Small side chains and charges at an acidic groove: a nanobody against a LysR substrate-binding domain

How does a small antibody fragment hold on to a surface that is mostly acid, but not entirely? The target here is a LysR substrate-binding domain-containing protein from Acinetobacter, and the sequence shown may be only one domain of it. At the chosen site the target offers the acids E83, E99, E160, E167 and D176, which invite positive charge. The basic residues K84, R161 and K170 sit among them and repel it, while V86, L164 and I174 offer greasy patches. A binder has to satisfy all three without crowding itself.

The binder is a nanobody, a single antibody domain that grips with three loops, CDR1, CDR2 and CDR3. Its residues are numbered sequentially along the chain shown. All structures here are computed models, and every stated effect on binding comes from a calculated interface score, not from an experiment.

Target sequence: MTNFDITNSERCFKIALTDIGGLYFLPKIYEKLDKIAPNISLEVVSMDMNKLTDWLITGKIDAAICNKNLEDRNINTLKLFQEKYVCLVSNNIKLENNELTLQQFLKENHAIVSASTGHNLVENYLNKKGLRRKIKLRVPQFSILNELIEKHNLIVTVPERISLFFESNKNINIYDVPFELPEFDITLHWYKKSSDIAAQKWFIKFLQHTLNNLTI
Starting binder sequence: QVQLQESGGGLVQAGGSLRLSCAASGTKISKRPSGWYRQAPGKERELVAGIGFTGGILYADSVKGRFTISRDNAKNTVYLQMNSLKPEDTAVYYCAVRDRGRRLRSLRGGYWGQGTQVTVSS

Predicted starting complex, target first:
């Protein structure tokens, strides 16, 4: 196995992310990559949870960051951190006692993202409890929802770290989900046999190092 | 009954450093958003740095790269390391533990410390 020539390589590495994963992770990944390996490029592949295992094994992507364990013997997993969901709520929705109750949560209109993003845990929980919310809008990505939340009285459920990007928007309030939903892990995934290829081995170690510092 | 005890304020020359501490009792900082706020004379109180309870961090643009917020859950304490201090950083600094579901930048609700004076001389 020959060493990977980081300085001169023009290789393109491919990583699967959701749009909010890109918002949170990509600035740190790219900043470091550009500094140490300026000729290497990245391609971000839109998240599809149903295809991730196949994409990793066949080499269509080199890595993925998502909110679920893939549970395949050919896939390695590293926990990056724990996360939880919160609700983004238009300031126009009046809440008694400054609290989003379960009854109001179920009564209000919601927008959700495609299950292919992996962000279907709230729906899974509600279905298990025999509860149903009013879903008025289904979109492929979270970023589409920004303007719609404040103007159209929609509730959107997002990871807490993503809600911090909305902190300057006075027209959107942030509330806990009104039921006991477990925290979930954000995880890095790669094909087990990637360690047999010098370029792949380097890229995975690079990601592990770069993303370990996100614990700040 | 929740109590927040700030310490570490004082007078410092421009370019210097201070470390503020906020010891909490009656609540666990690991279970609520928390942060540091400041109020200069004649100005509104503003967020300096905040931590969501899962560990996400938000800084005011004016302090980014100079200040570092951290917390020690075992000691139930929030810290603010302030480096490269400027006269414009002169203010009373407040620790707060926020209600769950409140924006960190909101000034309403939660529990507040009494404040500690930071004065940066030119």
């Amino acid at each position: 196995m020959t060493n990977f020539d980081i300085t001169n390589s023009e290789r393109c590495f491919k990583i699967a992310l959701t749009d909010i994963g890109g918002l949170y992770f990509l600035p740190k990944i790219y900043e470091k990559l550009d500094k140490i390996a300026p000729n290497i490029s990245l391609e971000v592949v839109s998240m599809d949870m149903n295809k991730l295992t196949d994409w990793l094994i066949t080499g269509k992507i080199d890595a993925a960051i998502c909110n679920k364990n893939l549970e395949d013997r050919n896939i390695n997993t590293l926990k990056l951190f724990q996360e939880k969901y919160v609700c983004l709520v238009s300031n126009n929705i009046k809440l008694e006692n400054n609290e989003l109750t379960l009854q109001q949560f179920l009564k209000e209109n919601h927008a959700i993202v495609s299950a292919s993003t992996g962000h279907n845990l709230v729906e899974n929980y509600l279905n298990k409890k025999g509860l149903r919310r009013k879903i008025k809008l289904r979109v492929p990505q979270f970023s589409i929802l920004n303007e719609l939340i404040e103007k159209h009285n929609l509730i959107v459920t997002v990871p807490e770290r993503i809600s911090l990007f909305f902190e300057s928007n006075k027209n959107i309030n942030i509330y806990d989900v009104p039921f006991e939903l477990p925290e979930f892990d954000i995880t890095l995934h790669w094909y087990k046999k990637s360690s047999d290829i010098a370029a792949q081995k380097w890229f995975i170690k690079f990601l592990q190092h770069t993303l370990n510092n996100l614990t700040i | 009954q929740v109590q927040l005890q700030e310490s570490g304020g004082g007078l410092v020359q421009a370019g210097g450093s201070l470390r503020l501490s906020c010891a909490a009792s009656g609540t666990k900082i690991s279970k609520r958003p928390s942060g540091w706020y400041r109020q200069a004379p004649g100005k509104e109180r503003e967020l300096v740095a905040g931590i969501g309870f899962t560990g996400g961090i938000l800084y005011a643009d004016s302090v980014k790269g100079r200040f570092t917020i951290s917390r020690d859950n075992a000691k139930n304490t929030v810290y603010l390391q302030m480096n490269s201090l400027k006269p414009e950083d002169t203010a009373v600094y407040y620790c707060a533990v926020r209600d769950r579901g409140r924006r960190l930048r909101s000034l309403r609700g939660g529990y507040w410390g009494q404040g500690t004076q930071v004065t940066v001389s030119s």

In the starting model, binder F53 and T54 in CDR2 meet target K84, E83, E160 and R161. In CDR3, binder R100 forms a salt bridge with target D176 but lies close to K84, a like charge. Binder R103, L104 and R105 gather around target E167. This design is the first running best.

Q: After G101Q, in CDR3, how well does this binder bind?
A: Probably less well than before. Binder G101 only grazes target I174 and Y175, and the model finds no reliable placement for Q101. A long polar side chain may suit the space beside greasy I174 poorly. The running best stays as it is.

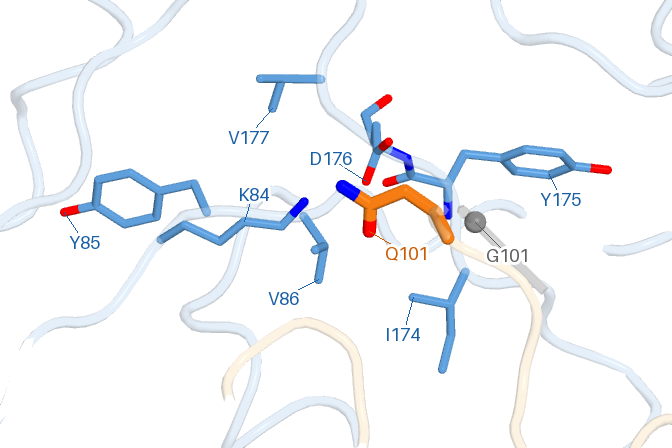
Close-up of G101Q laid onto the earlier design's pose, with the old side chain in gray, the new one in orange and target residues, including I174 and Y175, in blue. Here and below, any dashes link polar atoms that lie close in one sampled model; the text follows the consensus of the predictions, so the two can differ.

Q: How would G101N, a shorter polar edit at the same CDR3 position, change the interaction with the target?
A: It would weaken it, the prediction says. The glycine's slight contact with target I174 and Y175 gives way to an asparagine with no dependable position. Since N101 is smaller than Q101, the site may simply have little room for any polar side chain. The mutant is not carried forward.

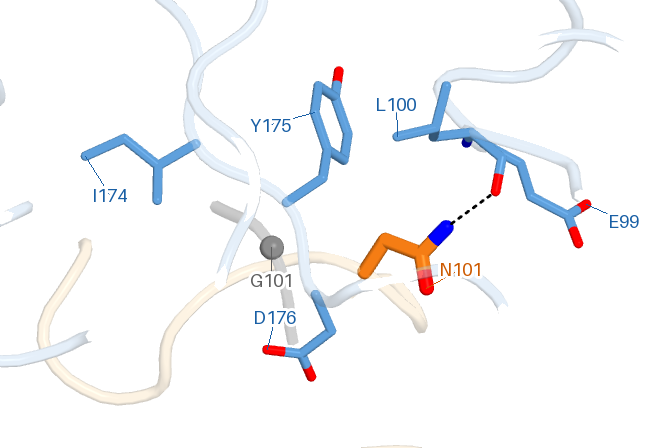
Close-up of G101N near target residues I174, Y175 and D176.

Q: Is the G52K variant, with a lysine in CDR2, going to bind the target worse?
A: Yes, worse, by prediction. Binder G52 makes only a faint contact with target E160, and K52 cannot be placed with confidence. A positive charge near an acid might be expected to help, so the contacts leave this result unexplained. The running best keeps G52.

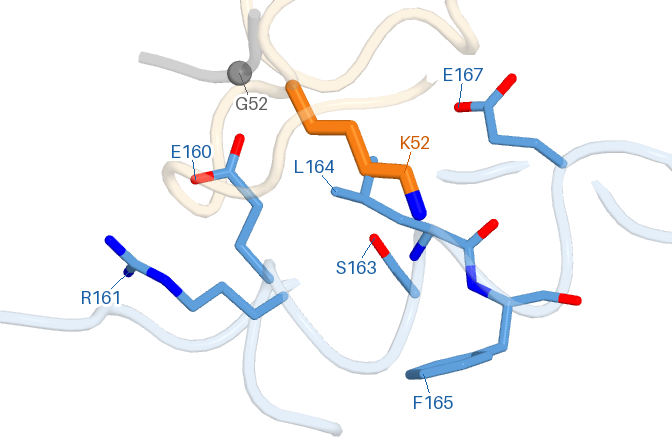
Close-up of G52K laid onto the earlier design's pose, near target residues E160, R161 and L164.

Q: When comparing with the running best, could you kindly tell me if the version with T54S in CDR2 and R100K in CDR3 has improved binding to the target?
A: Yes, predicted binding has improved, and by a wide margin. S54 keeps the hydrogen bonds to target E83, E160 and R161 while shedding the packing on K84 and E160. K100 trades the salt bridge with D176 for one with E99, and also packs on N98. Nearby, binder R102 now packs on target I174 and pairs with it backbone to backbone, though it also comes close to K84. The edits arrive together, so neither can claim the gain. This mutant becomes the running best.

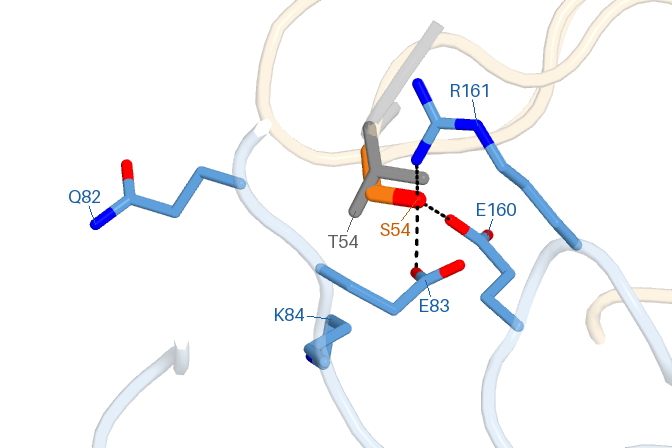
Close-up of T54S near target residues E83, K84, E160 and R161.

Q: After S54H, in CDR2, how well does this binder bind?
A: Probably far less well than before. S54 hydrogen-bonds to target E83, E160 and R161, whereas H54 has no trustworthy placement. The bulkier ring probably does not fit where the small hydroxyl did. The running best keeps S54.

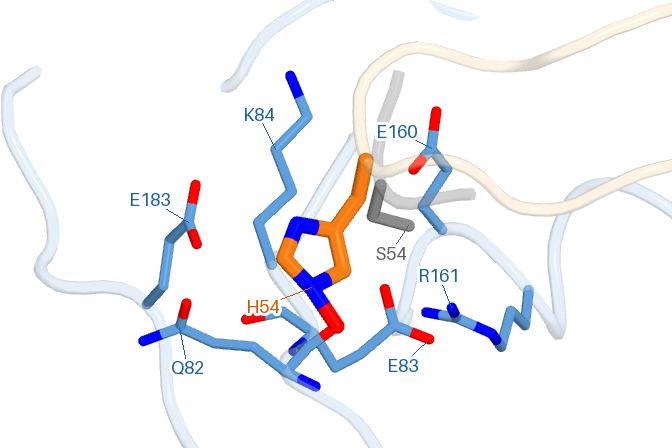
Close-up of S54H near target residues E83, E160 and R161.

Q: How would F53D, in CDR2, change the interaction with the target?
A: It would weaken it severely, according to the model. Binder F53 packs on target K84 and E160, and its backbone hydrogen-bonds to E160. D53 has no settled position, and its negative charge is probably unwelcome so near the acid E160. The edit is dropped.

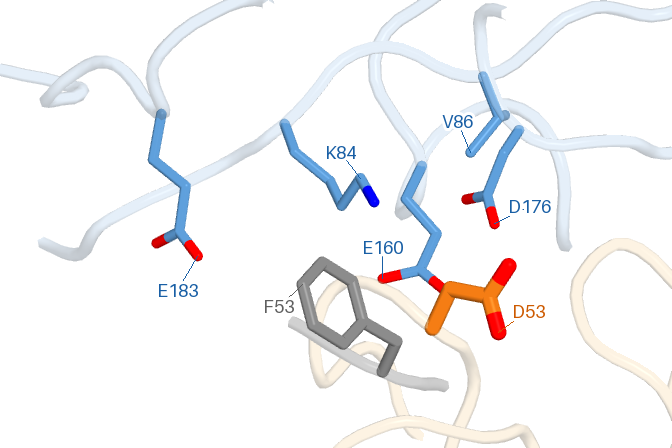
Close-up of F53D laid onto the earlier design's pose, near target residues K84 and E160.

Q: Is the F53P variant, at that same CDR2 position, going to bind the target worse?
A: No, better, by prediction. P53 has far less contact than F53, touching target E160 only lightly. Elsewhere, binder R32 in CDR1 gains a salt bridge with target D176 and R102 packs on V86, while L104 loses its packing on E167. The gain may therefore come from these neighbors more than from the proline's own contacts. This mutant is the new running best.

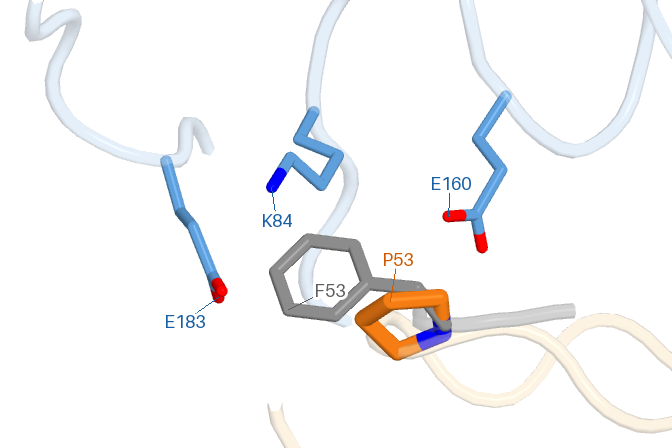
Close-up of F53P near target residues K84 and E160.

Q: When comparing with the running best, could you kindly tell me if the S54N version, edited in CDR2, has improved binding to the target?
A: No, predicted binding has declined sharply. S54 now hydrogen-bonds to target E83 and E160 through its side chain, and to E160 and R161 through its backbone. N54 is also polar but larger, and the model cannot place it reliably. Polarity alone seems not to be enough here. S54 stays.

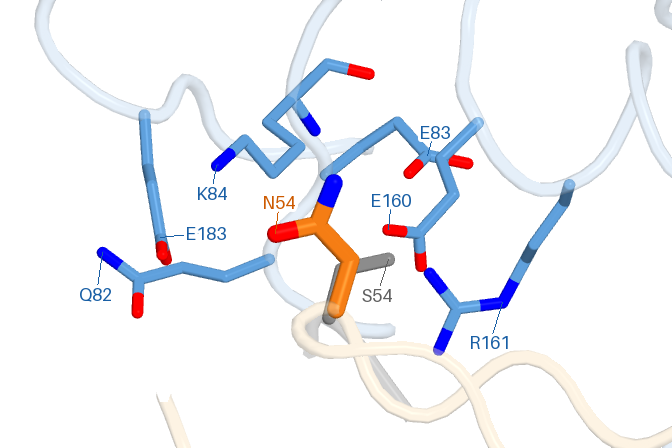
Close-up of S54N laid onto the earlier design's pose, near target residues E83, E160 and R161.

Q: After S54K, which puts a positive charge at that CDR2 position, how well does this binder bind?
A: Probably far less well than before. Target E83 and E160 are acids, so lysine looks attractive on charge, yet K54 finds no dependable pose in place of the serine's hydrogen bonds. Its length probably costs more than its charge returns. The running best is unchanged.

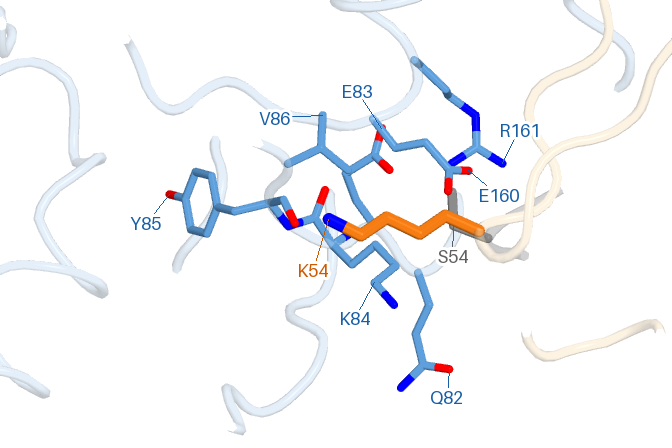
Close-up of S54K laid onto the earlier design's pose, near target residues E83, K84, E160 and R161.

Q: How would R102G and R105A, both in CDR3, change the interaction with the target?
A: Together they would weaken it greatly, the model predicts. Binder R102 forms salt bridges with target E160 and D176 and packs on V86, I174, Y175 and D176; G102 merely brushes E167 and I174. A105 keeps the backbone hydrogen bond to E167 but loses the packing there, and binder R32 loses its salt bridge with D176. Lost positive charge beside these acids is a likely cause, but the two edits cannot be separated. Neither is kept.

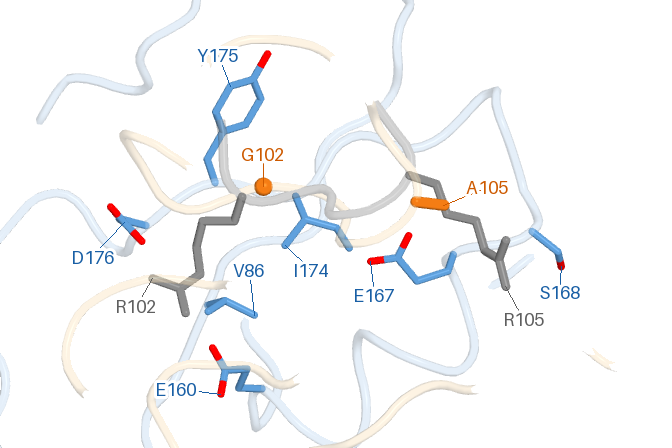
Close-up of R102G and R105A near target residues E160, E167, I174 and D176.

Q: Is the G56V variant, with a larger greasy residue in CDR2, going to bind the target worse?
A: Yes, much worse, by prediction. Binder G56 has only light contact with target E160, R161 and L164, while V56 packs on all three. The added contact would suggest a gain, so the contacts do not explain the loss. The running best keeps its glycine.

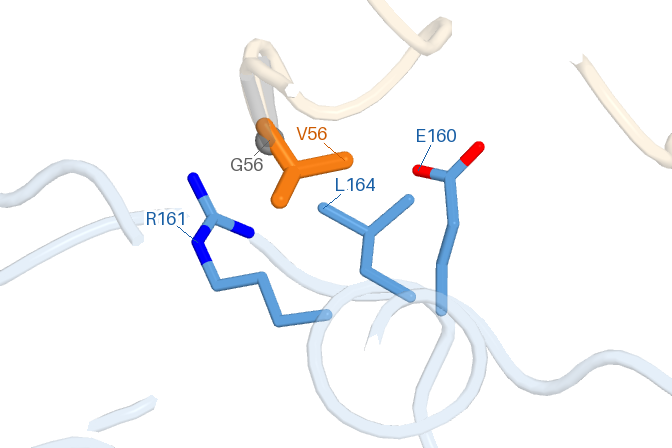
Close-up of G56V near target residues E160, R161 and L164.

Q: When comparing with the running best, could you kindly tell me if the L104V version, edited in CDR3, has improved binding to the target?
A: No, predicted binding has declined markedly. The backbone of L104 hydrogen-bonds to target E167, and V104 has no firm placement. Both side chains are greasy and valine is only slightly smaller, so the listed contacts give no clear reason. L104 remains.

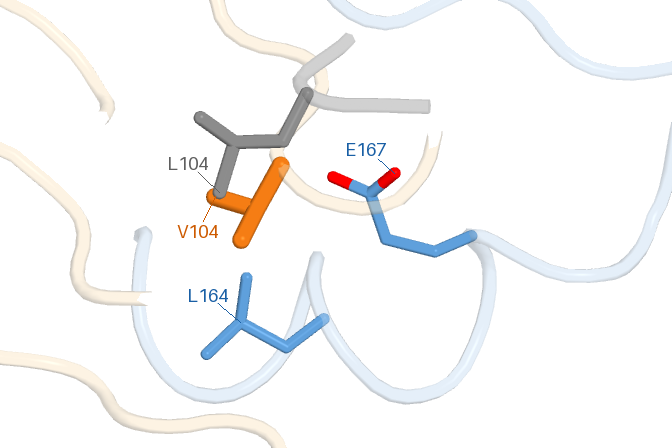
Close-up of L104V near target residues L164 and E167.

Q: After S54T in CDR2 and L104F in CDR3, how well does this binder bind?
A: Probably far less well than before, even though contacts increase. T54 packs on target Q82, E83 and K84 and keeps hydrogen bonds to E83, E160 and R161. F104 packs on L164 and E167 and keeps its backbone hydrogen bond to E167. The contacts do not account for the drop, nor do they show which edit is responsible. The running best stands.

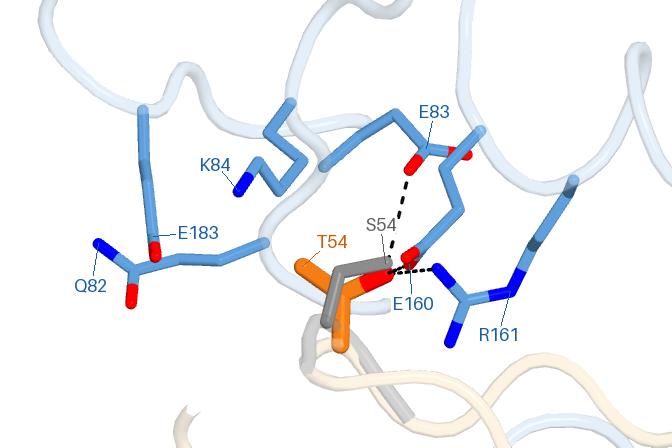
Close-up of S54T near target residues E83, K84, E160 and R161.

Q: How would G52I, a greasy edit in CDR2, change the interaction with the target?
A: It would strengthen it, the model predicts. Where binder G52 barely meets target E160, I52 packs on E160, R161 and L164, and neighboring P53 now packs on E160 too. A greasy side chain probably suits the greasy L164. This mutant becomes the running best.

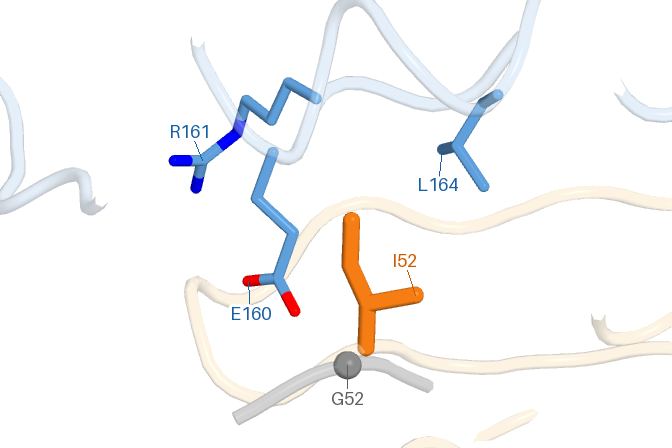
Close-up of G52I near target residues E160, R161 and L164.

Q: Is the R32H variant, edited in CDR1, going to bind the target worse?
A: No, about equally, by prediction. Binder R32 forms a salt bridge with target D176, while H32 has no steady contact, and binder R103 loses its packing on I174. The R32 salt bridge may add little, since R102 also pairs with D176. The running best keeps R32.

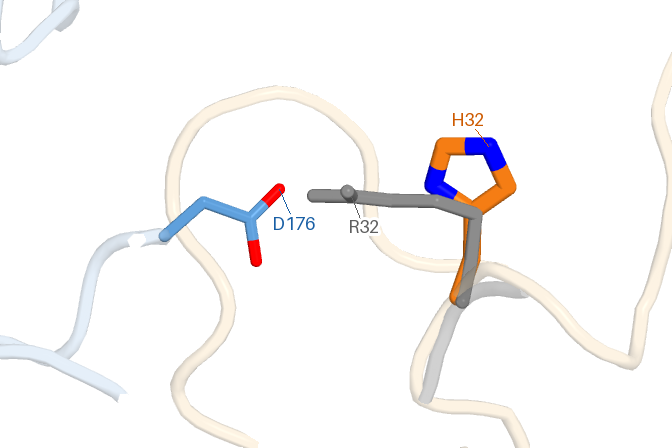
Close-up of R32H near target residue D176.

The overall best is therefore the G52I mutant, which also carries F53P, T54S and R100K. It is predicted to bind far better than the starting design, and its modelled interface is confident.

Final binder sequence: QVQLQESGGGLVQAGGSLRLSCAASGTKISKRPSGWYRQAPGKERELVAGIIPSGGILYADSVKGRFTISRDNAKNTVYLQMNSLKPEDTAVYYCAVRDKGRRLRSLRGGYWGQGTQVTVSS

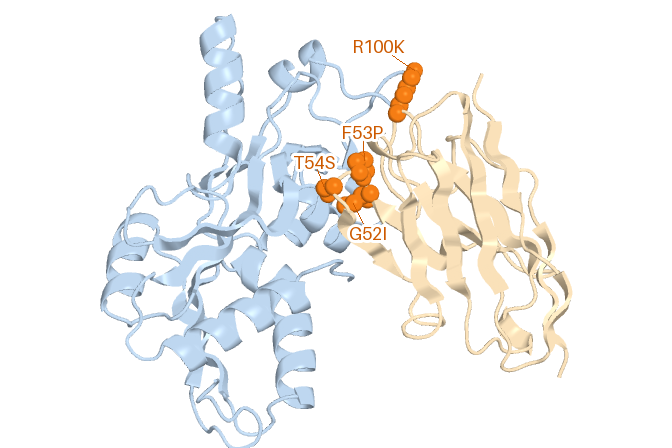
The whole final complex, with the target in pale blue, the binder in pale orange and the side chains that differ from the start as orange spheres.

What does this target want from a binder? The predictions favor a CDR3 that brings positive charge to its acids. In the final model, R102 pairs with target E160 and D176, K100 pairs with E99, and R103 and R105 hold E167. Removing R102 and R105 together is costly, though their separate shares are unknown. Position 100 is less certain, because lysine replaced arginine only alongside T54S.

In CDR2, position 54 favors a small hydroxyl: serine outranks histidine, asparagine and lysine by far. Threonine is unresolved, since both comparisons with serine include a second edit. Position 52 favors greasy isoleucine over glycine, and lysine fares worse than glycine. At position 53, proline outranks phenylalanine, and aspartate beside target E160 is best avoided.

Other positions favor being left alone. Glycine is preferred at 101 over asparagine or glutamine, and at 56 over valine, even though valine adds contact. Leucine at 104 outranks valine, while phenylalanine there was tried only with S54T. At position 32, arginine and histidine rank about the same. More contact, then, is not a dependable sign of better predicted binding here.